Interviewer: How does an antibody grip a largely helical surface where acidic side chains sit among lysines and aromatic rings? That is the problem posed by this Ferritin/DPS protein domain-containing protein.

The target sequence is: MKFSDFLKTSEEGKANKVDRFIGECLMSVTYMHSAHFGVTGPGSYAKHKALEEFYLEMQELVDNFTETNIGITGRYQPKLVVRKEISEIAYLQELTQMASEIYNDVDSSLQSVLDDIKALCFKTIYKLTQLA

The starting Fv, heavy chain (HC) and light chain (LC), is: VH: QVQLQQSDAELVKPGASVKISCKASGYTSTSYEMHWAKQKPEQGLEWIGYIKLNTGTTKYNEKFKGKATLTADKSSSTAYMQLNSLTSEDSAVYFCKRGMLGHWGQGTTLTVSS VL: DIQMTQSPASLSVSVGETVTITCRASENIYGAVAWYQQKQGKSPQLLVYAADQLKDGVPSRFSGSGSGTQYSLKINSLQSEDFGSYYCQHYDKYPWTFGGGTRLEIK

The two are predicted to dock like this:
Amino acid sequence: MKFSDFLKTSEEGKANKVDRFIGECLMSVTYMHSAHFGVTGPGSYAKHKALEEFYLEMQELVDNFTETNIGITGRYQPKLVVRKEISEIAYLQELTQMASEIYNDVDSSLQSVLDDIKALCFKTIYKLTQLA
Amino acid sequence: QVQLQQSDAELVKPGASVKISCKASGYTSTSYEMHWAKQKPEQGLEWIGYIKLNTGTTKYNEKFKGKATLTADKSSSTAYMQLNSLTSEDSAVYFCKRGMLGHWGQGTTLTVSS
Amino acid sequence: DIQMTQSPASLSVSVGETVTITCRASENIYGAVAWYQQKQGKSPQLLVYAADQLKDGVPSRFSGSGSGTQYSLKINSLQSEDFGSYYCQHYDKYPWTFGGGTRLEIK
Repeated sequence: MKFSDFLKTSEEGKANKVDRFIGECLMSVTYMHSAHFGVTGPGSYAKHKALEEFYLEMQELVDNFTETNIGITGRYQPKLVVRKEISEIAYLQELTQMASEIYNDVDSSLQSVLDDIKALCFKTIYKLTQLA
Repeated sequence: QVQLQQSDAELVKPGASVKISCKASGYTSTSYEMHWAKQKPEQGLEWIGYIKLNTGTTKYNEKFKGKATLTADKSSSTAYMQLNSLTSEDSAVYFCKRGMLGHWGQGTTLTVSS
Repeated sequence: DIQMTQSPASLSVSVGETVTITCRASENIYGAVAWYQQKQGKSPQLLVYAADQLKDGVPSRFSGSGSGTQYSLKINSLQSEDFGSYYCQHYDKYPWTFGGGTRLEIK
């Protein structure tokens, strides 16, 4: 493997992780919206509200992130995967992990949006864990 | 690479109005909120409100309703804050900020002096 | 409105000391707390968000903690560049509010 091939593979790997992240953020909006409708039992109003706040705010944040990324890189190739067999909290945790993984590989304008996305995820996790 | 450039310091008389600008540069969408804050040394930082660049939708801290009017020109990625009926209590540094935790502008100093 | 009570208002300390600044919220804010550093004549700079998440590029001597209504910013082994003002902010629900600030001065 030539050194130049290694660099190209490294850059493609970074772009693929960003593609995956965008797709997961987009799918998380619908996932949490659907979960919002299915909430029952004790604490259901507070859980309804926490999930609603998430998908409304995430929708705006992923628009900002994705549009900014397209403006900088010209790239839009999201990996759209329907998440099954995952809890709301586990999904939110995965989003924070993916945001951290790509953080240093993206422009500072994207880093700013990642901070907001992570903050929303952590707030939502906190609210959901207090309702358990 | 996100930079928020605010308009220059203003020296104005009581009763006047002023319009402060905040321009976002670089490759950025208009799908965000521009927030505004006021800072006085003795009163600290106060959140004024936001405007959504893409829709013009606003939200105000009740304390600033009637004092501040937020507008935007999404074609230039510029947000504006107009302050009316100025008094010495309006003398402060005013900041714009993109998003919840985002980048702050450099601040615009407003001095209201007779 | 949620009130953020920050203490102390000022602190005179030496390089190398450990500093703790606290904020109390008037109601649960679910960890939705940011901490900012502000140098004189400059805009605030984010240090910590979500109570304990360190912004990338911020030195590890800074840390945040807390839950419910009680939150803290800790600076270990204070450096000369750490002098300035510090503010907490909640971003739970509108209006967003700030603590009164802490001026950190060299002894």

Designer: The complexes are modeled, and every binding outcome is a prediction drawn from them, not a measurement. Numbering runs sequentially along each chain.

Interviewer: HC Ser29, in CDR-H1, hydrogen-bonds to target Asn64 and Glu67, and through its backbone to Thr68. Would S29Q hold the target more firmly?

Designer: No, far less firmly, by prediction. No reliable pose emerges. Glutamine is still polar, but probably too long for serine's close hydrogen bonds.

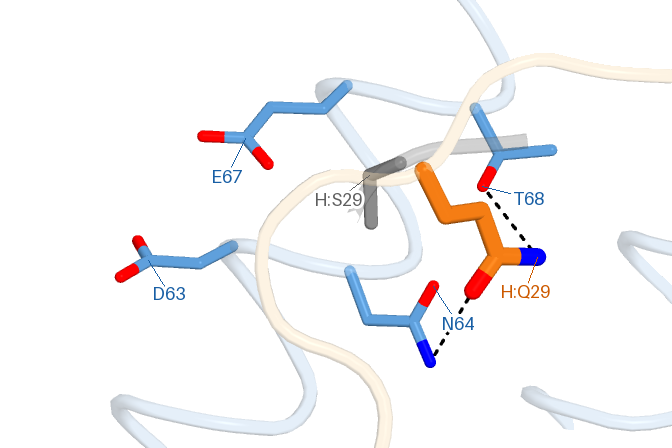
HC S29Q near target Asn64, Glu67 and Thr68, with the old side chain gray, the new one orange and the target's residues blue. Dashes in these pictures mark polar contacts in a single prediction; the description keeps to bonds found in a majority of the models.

Interviewer: HC Leu101, in CDR-H3, rests against target Asp115, and its backbone hydrogen-bonds to Asp116. Is L101G good or bad for binding?

Designer: Bad, in the model. The backbone bond survives, but the Asp115 contact goes, and HC Met100 stops packing against target Asp116. Leucine's bulk may steady the loop.

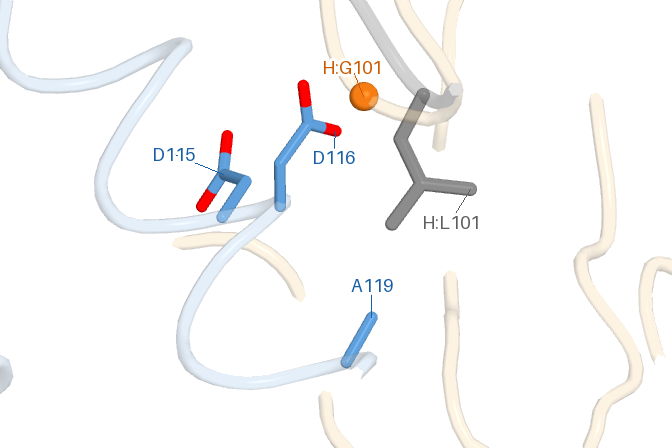
HC L101G beside target Asp115, Asp116 and Ala119.

Interviewer: What's the likely effect of L101K at that same leucine beside the target's aspartates?

Designer: Likely a large loss, with no dependable binding arrangement. Lysine seems a natural partner for those acids, but a charge may be costly in a spot that suits leucine.

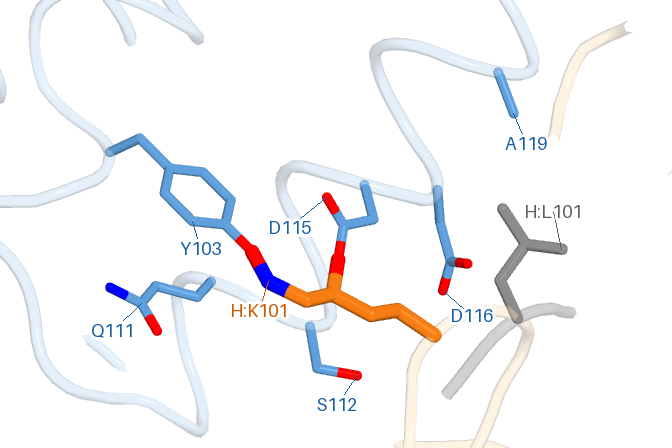
HC L101K near target Ser112, Asp115 and Asp116.

Interviewer: HC Tyr32, in CDR-H1, only grazes target Asn64. Would Y32K help or hurt?

Designer: It is predicted to hurt badly, leaving the docking uncertain. So faint a contact doesn't explain that; perhaps the ring supports the antibody's own loops.

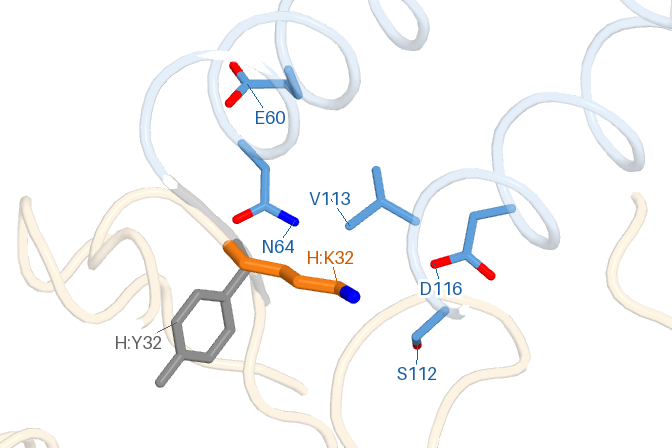
HC Y32K near target Glu60, Asn64 and Asp116.

Interviewer: Back to HC Ser29 and its bonds to target Asn64, Glu67 and Thr68. Would S29V give a firmer hold?

Designer: No, a much weaker predicted hold, without a credible pose. Valine is branched and lacks a hydroxyl. Taken with glutamine, this suggests the position needs both small size and polarity.

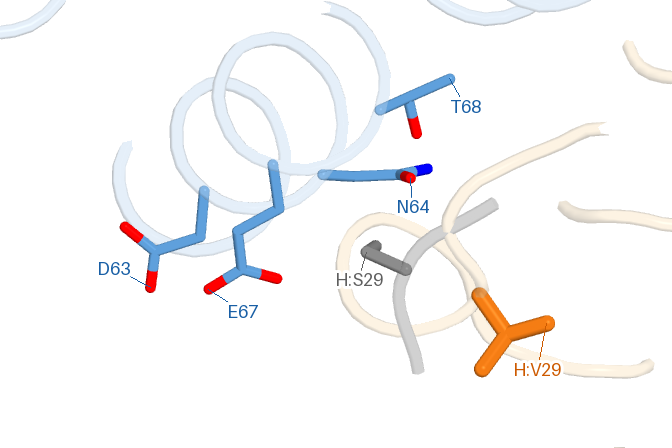
HC S29V, superimposed on the earlier design's pose, near target Asn64, Glu67 and Thr68.

Interviewer: HC Gly99, in CDR-H3, brushes target Asp116. Good or bad: G99R?

Designer: Bad for predicted binding. Arginine forms salt bridges with target Glu57 and Glu60 and lies against Leu61 and Asp116. However, HC Met100 loses its backbone bond to Asp116, and HC Ser31 its contact with target Asp63. Accommodating arginine apparently costs more than it earns.

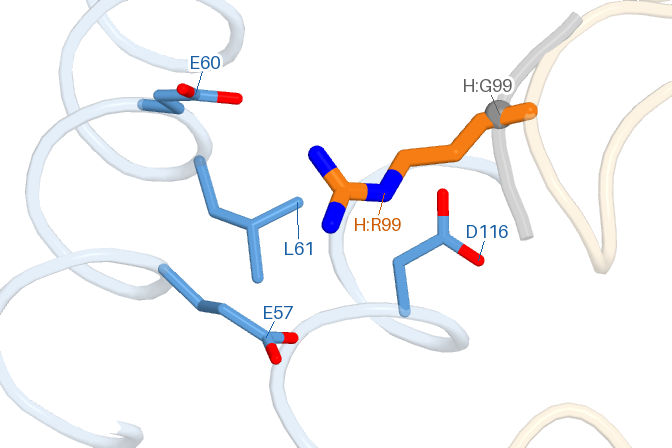
HC G99R with target Glu57, Glu60, Leu61 and Asp116.

Interviewer: LC Tyr91, in CDR-L3, sits against target Ala119. What should we expect from Y91H?

Designer: Likely a large loss. Histidine only skims target Ala119 and Lys123, and HC Tyr27 loses contact with target Gly71. The smaller, more polar ring may fill the space poorly, letting the antibody shift.

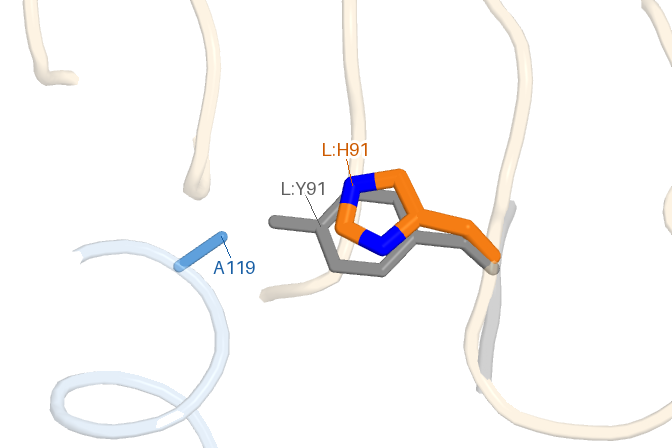
LC Y91H beside target Ala119.

Interviewer: LC Asn28, in CDR-L1, makes slight contact with target Tyr126. Would N28E help or hurt?

Designer: Help, according to the prediction, so this design becomes the current lead. Glutamate packs against Tyr126 and hydrogen-bonds to it and to target Gln130, while HC Arg98 gains a bond to target Thr68. The extra length probably brings a good acceptor within reach of donors.

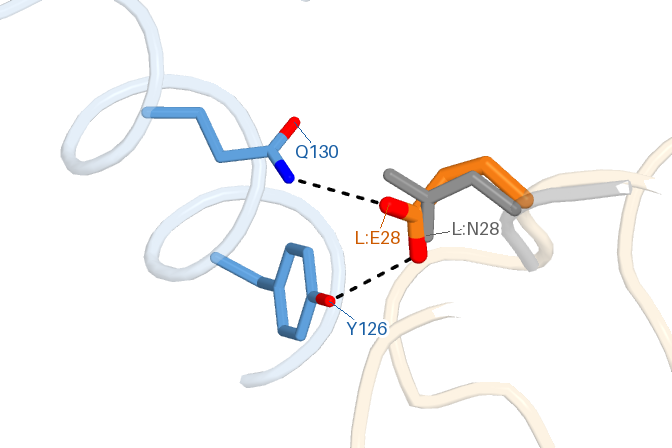
LC N28E with target Tyr126 and Gln130.

Interviewer: With N28E in place, would HC L101Y, replacing the leucine against target Asp115, tighten the grip?

Designer: No, the predicted grip is far weaker than the current lead's, and no convincing pose appears. Tyrosine may be too bulky. Alongside glycine and lysine, it points to a need for a medium-sized nonpolar side chain.

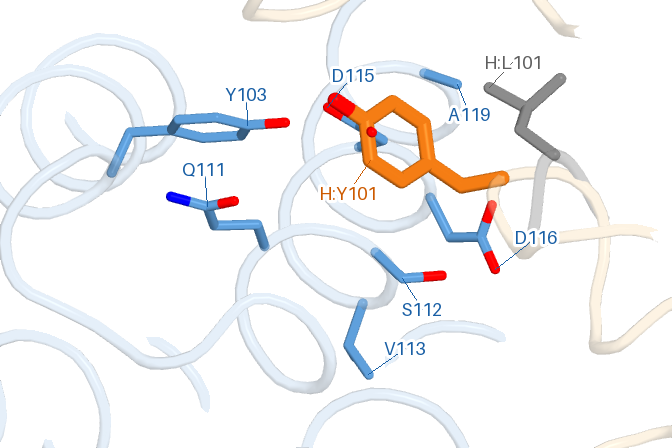
HC L101Y, superimposed on the earlier design's pose, near target Tyr103, Asp115 and Asp116.

Interviewer: LC Gly31, in CDR-L1, just reaches target Tyr126. Is G31L good or bad?

Designer: Neither, by prediction, so it isn't kept. The antibody docks differently, with leucine against target Val81, so the similar outcome doesn't show that leucine fits the original site.

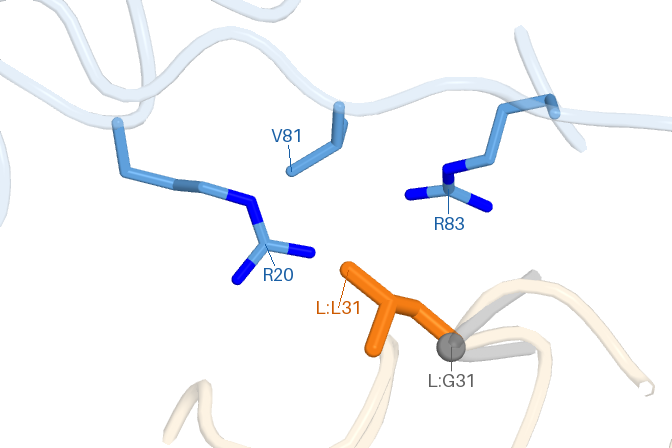
LC G31L, with the designs superimposed, near target Arg20, Val81 and Arg83.

Interviewer: What's the likely effect of HC G99P, at the glycine brushing target Asp116?

Designer: Likely a severe loss. The pose changes, putting proline against target Gln93. Given the arginine result too, CDR-H3 probably needs glycine's compactness or backbone freedom.

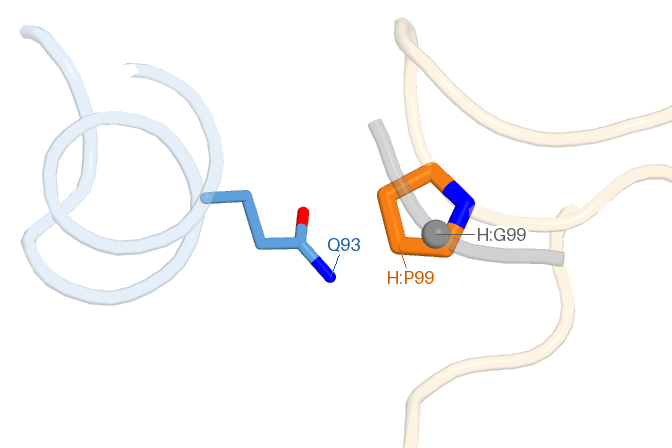
HC G99P, with the designs superimposed, beside target Gln93.

Interviewer: HC Glu33, in CDR-H1, lies close to the like charge of target Glu60. Would E33R help or hurt?

Designer: It is predicted to help, and joins N28E in the current lead. Arginine forms salt bridges with target Glu57 and Glu60 and packs against the latter; LC Asp92 also gains packing against target Lys123. Repulsion presumably becomes attraction. These are the glutamates G99R reaches, but here the neighboring contacts survive.

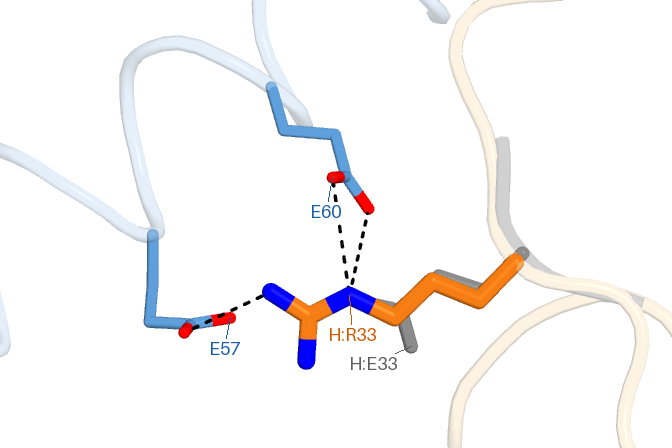
HC E33R with target Glu57 and Glu60.

Interviewer: Would R33Y, replacing that HC arginine paired with target Glu57 and Glu60, bind more firmly?

Designer: No, far less firmly in the model. Tyrosine finds no lasting contact. LC Glu28 also stops packing against target Tyr126, and LC Asp92 against Lys123. Merely avoiding a negative charge seems insufficient; the position favors a positive one.

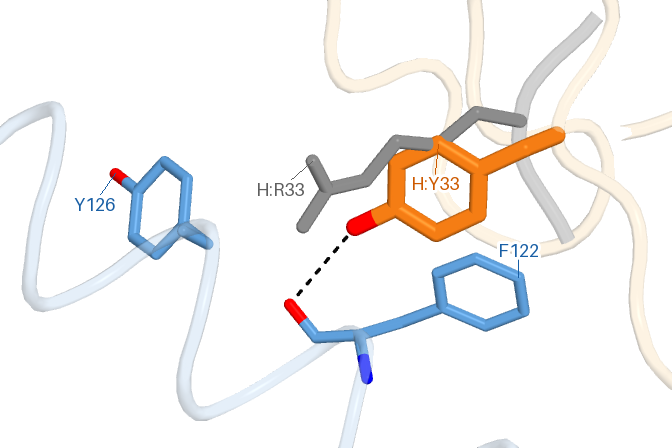
HC R33Y, with the designs superimposed, shown with target Phe122 and Tyr126.

Interviewer: HC Ser31, in CDR-H1, touches target Asp63 and Asn64 and hydrogen-bonds to Glu67. Good or bad: S31F?

Designer: Neither, in predicted binding, and the current lead stands. The ring lies across those same residues, but serine's hydrogen bond goes, as does HC Ser29's to Glu67. Added packing may roughly offset the lost bonds.

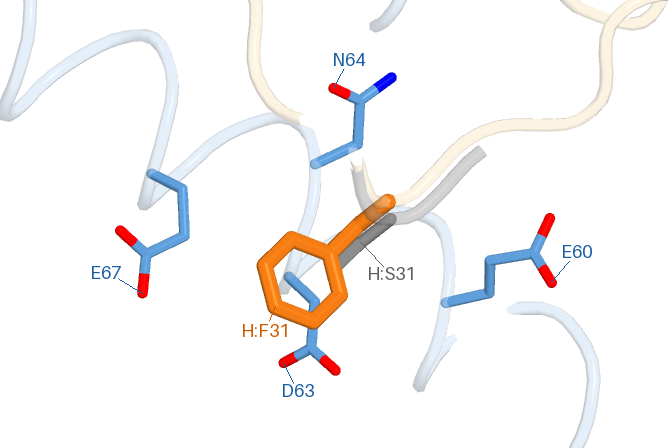
HC S31F with target Asp63, Asn64 and Glu67.

Interviewer: What would LC G31R likely do, at the glycine grazing target Tyr126?

Designer: Likely no real change, so glycine stays. Arginine packs against Tyr126, but LC Glu28 loses its packing and hydrogen bond there, and LC Gly68 its backbone bond. As with leucine, a larger side chain seems to trade contacts for no net gain.

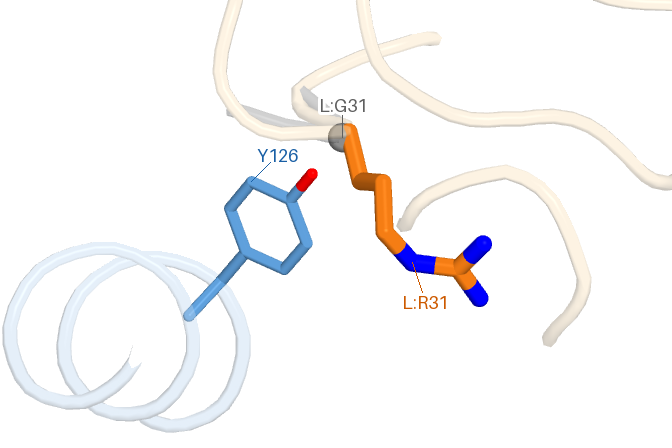
LC G31R beside target Tyr126.

Interviewer: Which design is best overall?

Designer: The one carrying LC N28E and HC E33R, predicted to bind far better than the starting Fv, with a confidently modeled interface.

Its sequence is: VH: QVQLQQSDAELVKPGASVKISCKASGYTSTSYRMHWAKQKPEQGLEWIGYIKLNTGTTKYNEKFKGKATLTADKSSSTAYMQLNSLTSEDSAVYFCKRGMLGHWGQGTTLTVSS VL: DIQMTQSPASLSVSVGETVTITCRASEEIYGAVAWYQQKQGKSPQLLVYAADQLKDGVPSRFSGSGSGTQYSLKINSLQSEDFGSYYCQHYDKYPWTFGGGTRLEIK

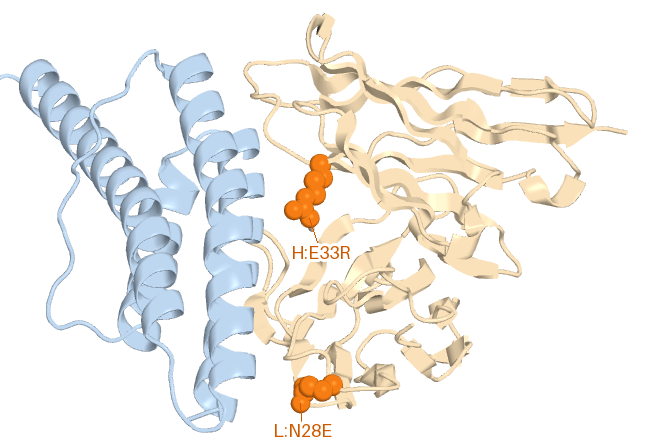
The whole final complex, target pale blue and binder pale orange, with the LC N28E and HC E33R side chains as orange spheres.

Interviewer: What does this target want from a binder?

Designer: The predictions favor a positive side chain at HC 33, facing target Glu57 and Glu60, and a long hydrogen-bond acceptor at LC 28, reaching target Tyr126 and Gln130. Between them, they favor a small hydroxyl at HC 29 for target Asn64 and Glu67, leucine at HC 101 against target Asp115, and tyrosine at LC 91 over target Ala119. HC Tyr32 and Gly99 are best retained despite their faint contacts, while enlarging position 31 on either chain brings no predicted gain. The models argue against facing acid with acid, adding positive charge merely because an acid is near, and buying new contacts at the expense of established ones.